The starting design was a 126-residue nanobody modelled against a DUF2283 domain-containing protein from a Candidatus Bathyarchaeota archaeon. All structures and binding effects here were computed, and would need confirming by experiment.

Target: MIKIDSVVLDAETGKIVVNFTYDLLDGTVEKSSIAVGPLTTRDAVERMVKAAVFKRRVEVNFQDVKQLENSEIESVASL

Starting nanobody: QVQLQESGGGLVAAGGSLRLSCAASGNISSIVEMGWYRQAPGKERELVASISSDGGTDYADSVKGRFTISRDNAKNTVYLAMASLKPEDTAVYYCAAAAWNDSVTSRYNYDFDEYWGQGTQVTVSS

Predicted structure:
Amino acid sequence: MIKIDSVVLDAETGKIVVNFTYDLLDGTVEKSSIAVGPLTTRDAVERMVKAAVFKRRVEVNFQDVKQLENSEIESVASL
Amino acid sequence: QVQLQESGGGLVAAGGSLRLSCAASGNISSIVEMGWYRQAPGKERELVASISSDGGTDYADSVKGRFTISRDNAKNTVYLAMASLKPEDTAVYYCAAAAWNDSVTSRYNYDFDEYWGQGTQVTVSS
């Protein structure tokens, strides 16, 4: 689930700022924001928010998998 | 940094067709959206069509059914196929891209920059 919390115009940059809340794959809730160009369409903003969430989820998953570095895993036994 | 190079504009009779191309270079892996905008004399720049890296598309109502946006990922090129052209389609057509800005650590977790091509003139004669 991704929840859009607010949409504001940043007068200094002229960018549209979208604040949102989402779940990570482990159920942790995070808040984040994107800043996009002023002519960005509603549908493009939605796609860009989804891209940001995906990028974050990949990053977190990579750090979790990276914990396997230098570990030893039991071999699979035949039954 | 992303560079955009448009081509394919020109003069065409009403009812004719054109195909615009926009080749992207530089940090192309950072691009999440590409599209076409147009600006007629004395008017504001307006969206014509856009395409996401995942294949989602969006069209202005005025071009729906006549224009088609597409992407060739191998060439990093976006196309606008324009059919049934009308004099009111006369404008400078700009390619645009939205890309991640990884160099910014400001108040925003994710910052996107806009990149624009030089524009290509499309003129539709009556």

Numbering runs sequentially along each chain, without an antibody scheme. The binder's CDR3 paired backbone to backbone with the target strand running from Ser32 to Val36, and reached the target's charged Asp10 and Lys15. CDR1 and CDR2 faced the target helix carrying Arg47 and Met48.

## Variant 1: G56Q

Binder Gly56, in CDR2, only grazed target Arg47. With G56Q, the predicted association seemed to hold. No reliable pose emerged to show what the glutamine did, and the starting design remained the parent.

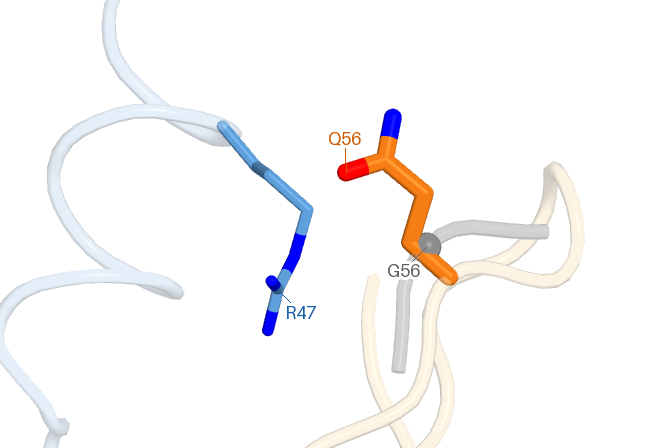
G56Q near target Arg47, with the old side chain in gray, the new one in orange and target residues in blue. The close-ups each come from a single predicted structure, whose polar contacts are dashed; only those that persist from model to model count as bonds in the text.

## Variant 2: F112Y

Binder Phe112, in CDR3, packed against target Ile34, Val36 and Met48, while its backbone hydrogen-bonded to target Lys15 and Ala35. F112Y rendered the binder neither more nor less potent in the prediction. The pose was too uncertain to place the added hydroxyl, and the parent stayed.

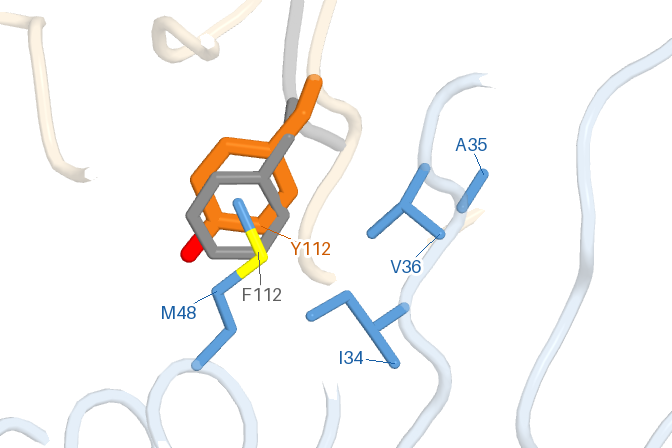
F112Y with target Ile34, Ala35, Val36 and Met48.

## Variant 3: Y108D

Binder Tyr108 hydrogen-bonded to target Asp10 and lay against target Val17 and Ala35. The binder with Y108D was predicted to match the parent, and was not kept. Without a trustworthy pose, this was weak evidence that the ring was dispensable.

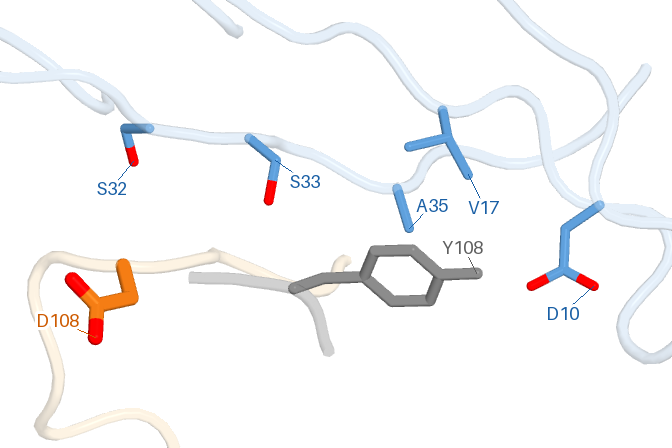
Y108D laid onto the parent's pose, with target Asp10, Val17, Ser32, Ser33 and Ala35.

## Variant 4: Y110S + E114K

Binder Tyr110 paired with the backbone of target Ser33 and Ala35 and packed on target Ile34 and Ala52, while binder Glu114 rested on target Gly37. With both edits, the modelled association deteriorated. The pose was unresolved, so lost ring packing and charge reversal were both possible causes. Neither edit was kept.

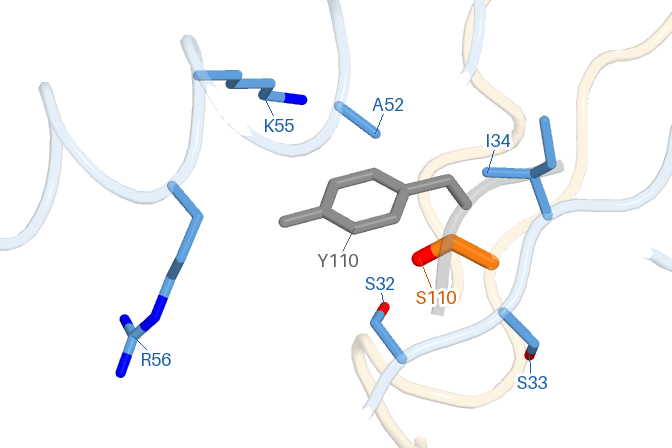
Y110S with target Ser32, Ser33, Ile34, Ala52, Lys55 and Arg56.

## Variant 5: V32F

Binder Val32, in CDR1, packed only on target Met48. V32F made the binder far more potent in the prediction and gave a new parent.

The ring spanned target Arg47, Met48 and Ala51, neighbours on one helix face. Covering more of that nonpolar surface, including the arginine's hydrocarbon stem, probably outweighed two losses: binder Glu33's packing on target Met48, and binder Ser50's hydrogen bond to target Arg47.

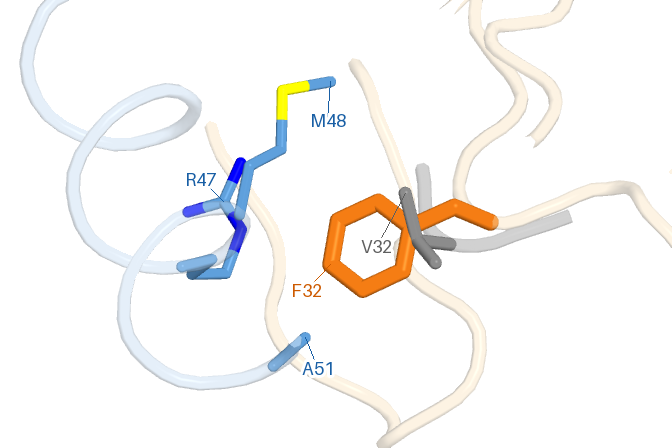
V32F with target Arg47, Met48 and Ala51.

## Variant 6: F32S

This edit replaced the binder's Phe32 ring on that helix face with serine. The binder with F32S was predicted to underperform the parent, so phenylalanine stayed. Serine merely brushed target Met48, and binder Trp100 lost target Ala51. Binder Glu33 regained target Met48, but a small polar residue apparently left too much helix uncovered.

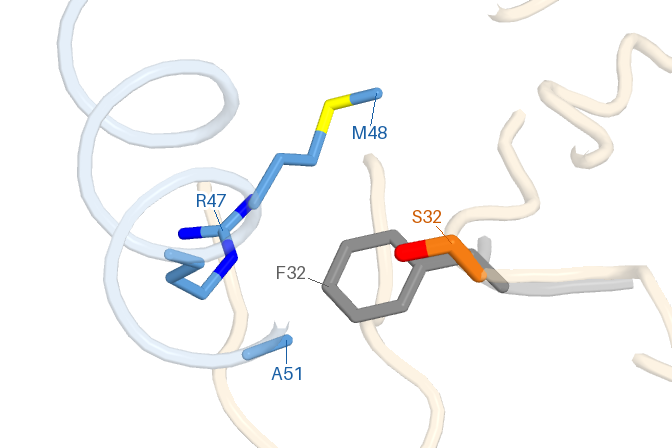
F32S with target Arg47, Met48 and Ala51.

## Variant 7: N109H

Binder Asn109 sat against target Ser32 and hydrogen-bonded to target Ser33 through both backbone and side chain. With N109H, the computed association weakened, and the edit was dropped. Histidine bonded to target Ser32 but lost much of the network with Ser33, including the backbone pairing. The compact amide probably suited the strand edge better than a ring.

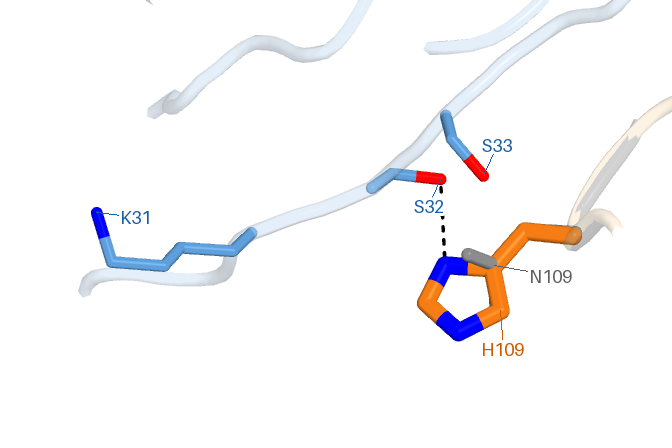
N109H with target Lys31, Ser32 and Ser33.

## Variant 8: F32V + E33T

Binder Phe32 covered target Arg47, Met48 and Ala51, and binder Glu33 formed a salt bridge with that arginine. Together, the edits left the binder far less potent in the prediction, and were discarded. No dependable pose came out. Undoing V32F could explain much of the drop, so the cost of removing the acid remained unclear.

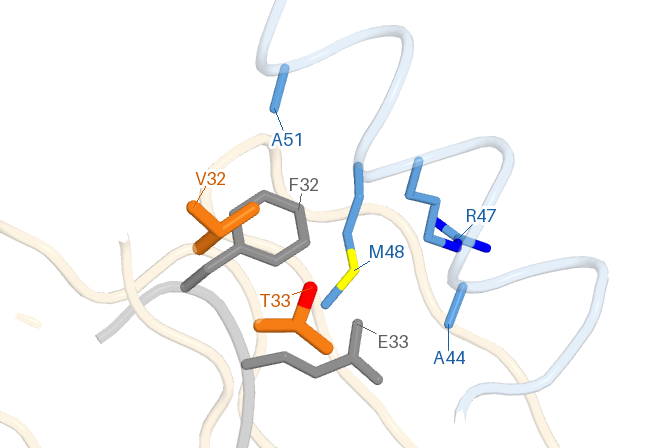
F32V + E33T with target Ala44, Arg47, Met48 and Ala51.

## Variant 9: D58R + A98M

Binder Asp58, in CDR2, made a salt bridge with target Arg47 despite lying near target Asp43. Binder Ala98 scarcely reached target Met48. The binder with both edits fell short of the parent in predicted binding and was set aside.

Binder Met98 packed on target Ala44 and Met48, but binder Arg58 put a positive charge against target Arg47. Among other shifts, binder Phe32 lost target Arg47 and Ala51. Repulsion, crowding by the methionine, or both may have been responsible.

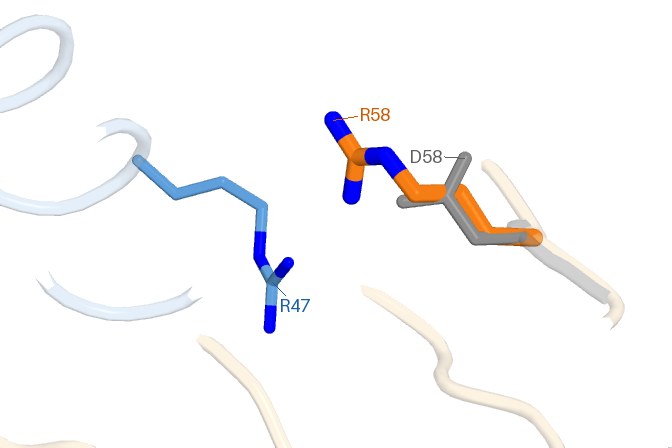
D58R near target Arg47, with the parent laid onto the variant's pose.

## Variant 10: D54N

Binder Asp54, in CDR2, had no persistent contact with the target. With D54N, the predicted association was about unchanged, and the parent stayed. Asparagine made no lasting contact either, so this charge probably mattered little.

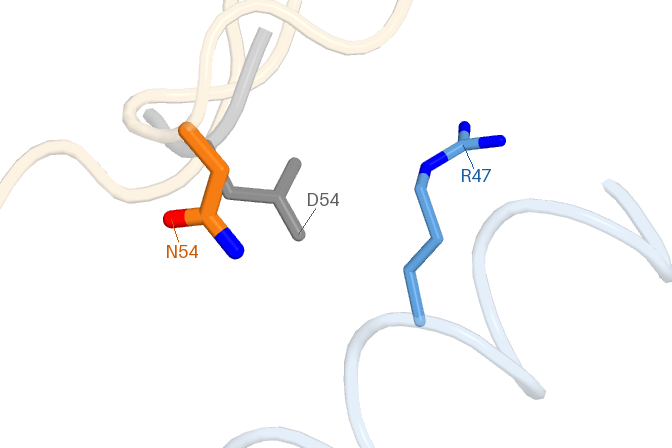
D54N with target Arg47.

## Variant 11: D111E

Binder Asp111 formed a salt bridge with target Lys15. D111E rendered the binder more potent in the model and joined V32F in the parent. Glutamate kept the bridge and also packed on target Lys15 and Ala35. Its extra methylene likely let it lie along the lysine while still pairing charges.

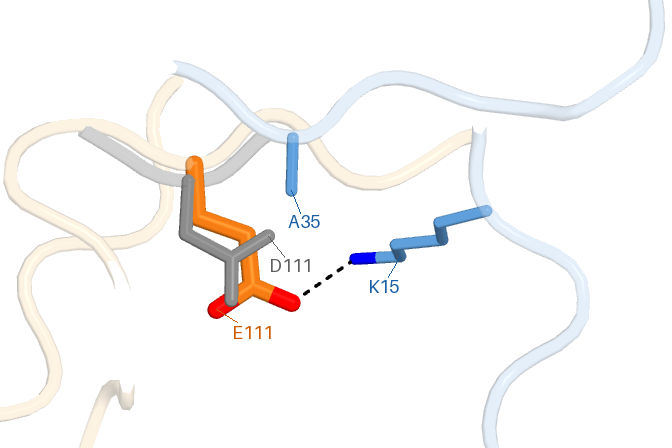
D111E with target Lys15 and Ala35.

## Variant 12: S50T + R107S

Binder Ser50 lightly touched target Arg47, and binder Arg107 made salt bridges with target Asp10 and Glu12. The binder with both edits was predicted to underperform the parent by a wide margin, and neither was kept.

Binder Ser107 only skimmed target Ser33, and Thr50 made no stable contact. Binder Asp58 also lost its bridge to target Arg47, and binder Leu47 came off target Thr41. Leaving the acidic loop unpaired was a plausible cause, though the edits were not tested separately.

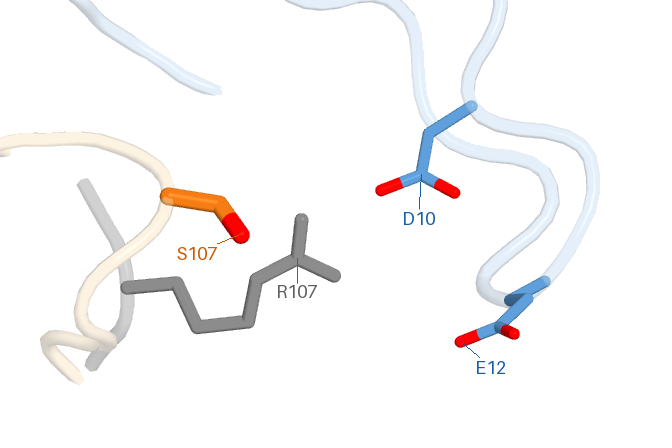
R107S with target Asp10 and Glu12.

## Variant 13: E33A + Y110N

Binder Glu33 paired with target Arg47, while binder Tyr110 joined the target strand and packed on target Ile34 and Ala52. With these edits, the modelled association worsened, so the parent stayed.

Binder Asn110 kept those contacts and added hydrogen bonds to target Ser32 and Ser33, but binder Asn109 lost its backbone pairing with Ser33. Binder Ala33 no longer engaged the target. The missing salt bridge or the disturbed strand pairing could each have contributed.

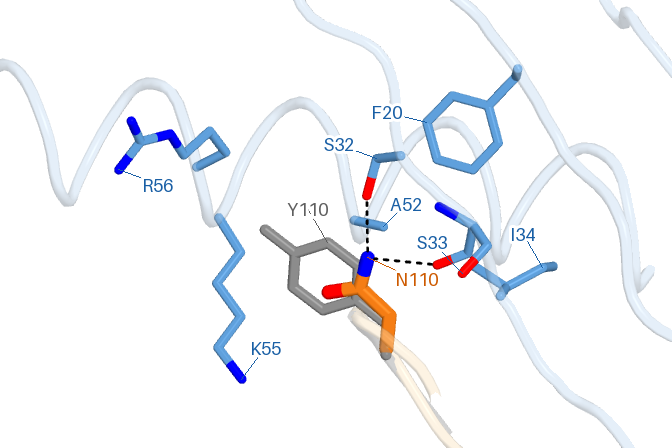
Y110N with target Phe20, Ser32, Ser33, Ile34, Ala52, Lys55 and Arg56.

## Variant 14: F112I + E114D

Binder Phe112 sat among target Ile34, Val36 and Met48, and binder Glu114 lay on target Gly37. The pair made the binder more potent in the prediction, and both edits entered the parent.

Binder Ile112 kept the backbone bonds and the packing on target Val36 and Met48, while Asp114 just brushed target Gly37 and Pro38. Binder Trp100 picked up target Ile34 and binder Tyr110 reached target Lys55, although binder Glu111 lost target Ala35. The loop may have settled better around smaller side chains, but neither edit could be credited alone.

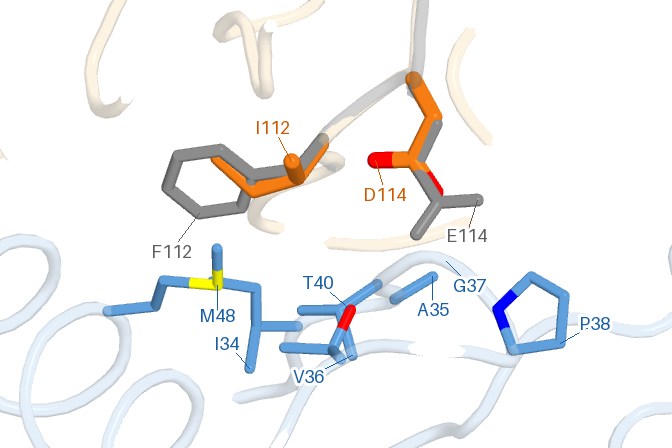
F112I + E114D with target Ile34, Ala35, Val36, Gly37, Pro38, Thr40 and Met48.

## Variant 15: F32W + D58N

Binder Phe32 lay across the target helix, and binder Asp58 formed a salt bridge with target Arg47. The binder with both edits fell far behind the parent in predicted binding and was dropped.

Tryptophan touched the same helix residues as phenylalanine, while the neutral Asn58 hardly met target Asp43 or Arg47. The lost salt bridge was the visible change, though a poorer fit of the larger ring could not be excluded.

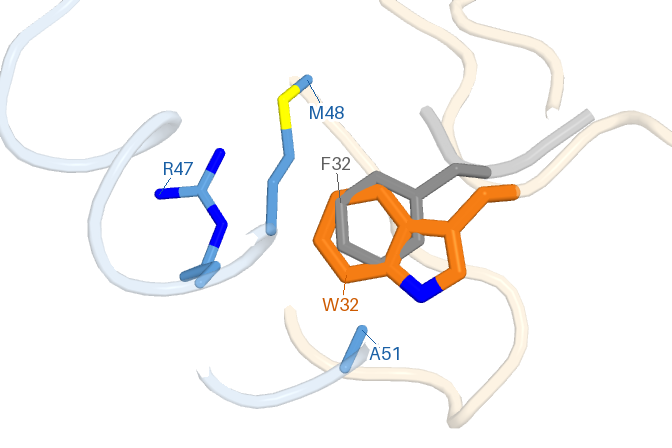
F32W with target Arg47, Met48 and Ala51.

## Variant 16: Y108P + I112V

Binder Tyr108 contacted target Asp10, Val17 and Ala35, and binder Ile112 packed on target Val36 and Met48. With both edits, the computed association deteriorated sharply, and the parent stayed.

Valine kept isoleucine's contacts and added target Ile34. Proline traded the tyrosine's contacts for backbone pairing with target Ser33, and binder Arg107 swung from target Asp10 and Glu12 toward Glu30 and the like-charged Arg56. That rearrangement suggested a distorted loop, but did not clear the valine.

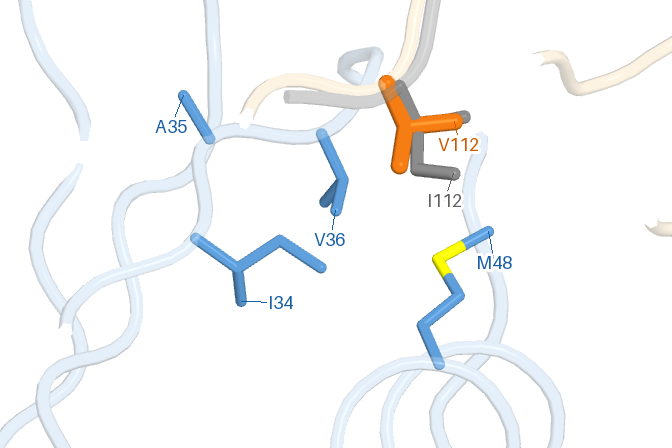
I112V with target Ile34, Ala35, Val36 and Met48.

## Variant 17: I112T

Binder Ile112 packed between target Val36 and Met48, with backbone bonds to target Lys15 and Ala35. I112T rendered the binder far less potent in the model and was discarded.

Threonine kept the backbone bonds but lost target Val36. Binder Trp100 also came off target Ala52 and Lys55, and binder Tyr110 off Lys55. A shorter, polar side chain probably filled this hydrophobic site poorly and loosened the neighbouring packing.

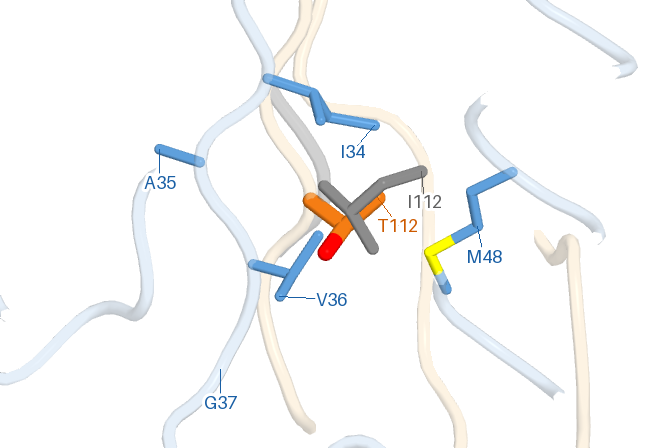
I112T with target Ile34, Ala35, Val36, Gly37 and Met48.

## Variant 18: Y108P

Here proline alone replaced binder Tyr108, which touched target Asp10, Val17 and Ala35. The binder with Y108P was predicted to underperform the parent and was not kept.

Proline again paired with the backbone of target Ser33, binder Arg107 again left target Asp10 and Glu12, and binder Asn109 lost its hydrogen bond to target Ser32. Proline's constrained backbone probably redirected the loop. The drop was smaller than in variant 16, suggesting that I112V had carried a cost its contacts did not explain.

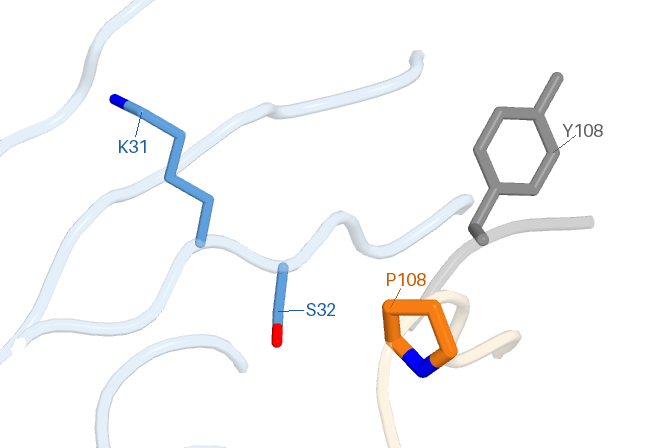
Y108P with target Lys31 and Ser32, the parent laid onto the variant's pose.

## What the predictions favor

The best design was variant 14, carrying V32F + D111E + F112I + E114D. It had a confidently modelled interface and was predicted to bind far better than the start.

Final nanobody: QVQLQESGGGLVAAGGSLRLSCAASGNISSIFEMGWYRQAPGKERELVASISSDGGTDYADSVKGRFTISRDNAKNTVYLAMASLKPEDTAVYYCAAAAWNDSVTSRYNYEIDDYWGQGTQVTVSS

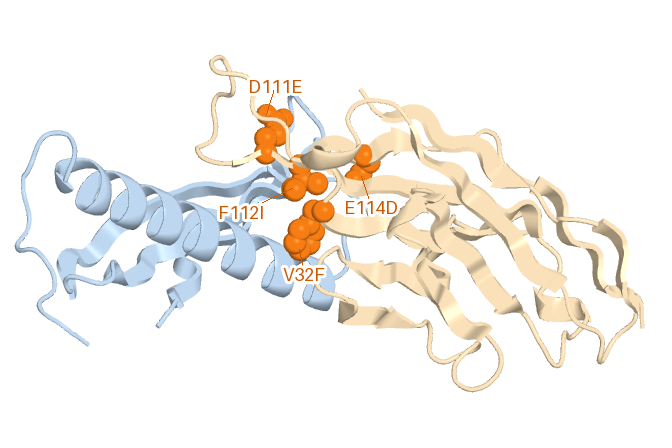
The final complex, with the target in pale blue, the binder in pale orange and side chains that differ from the start as orange spheres.

On the target helix, the predictions favored phenylalanine at binder position 32, covering target Arg47, Met48 and Ala51, with binder Trp100 packed further along. They also favored keeping binder Glu33 and Asp58 paired with target Arg47, although those acids were only changed alongside other edits.

Along the target strand, the preferred CDR3 kept its backbone pairing, with Asn109 bonded to target Ser33, Tyr110 on target Ile34, and a hydrophobic Ile112 against target Val36 and Met48. Complementary charges flanked it: binder Arg107 for target Asp10 and Glu12, and binder Glu111 and Asp113 for target Lys15, with glutamate preferred to aspartate at 111.

The predictions argued against small polar residues at binder positions 32 and 112, histidine at 109 and proline at 108. Less directly, they warned against stripping the charged pairs or placing a positive charge beside target Arg47.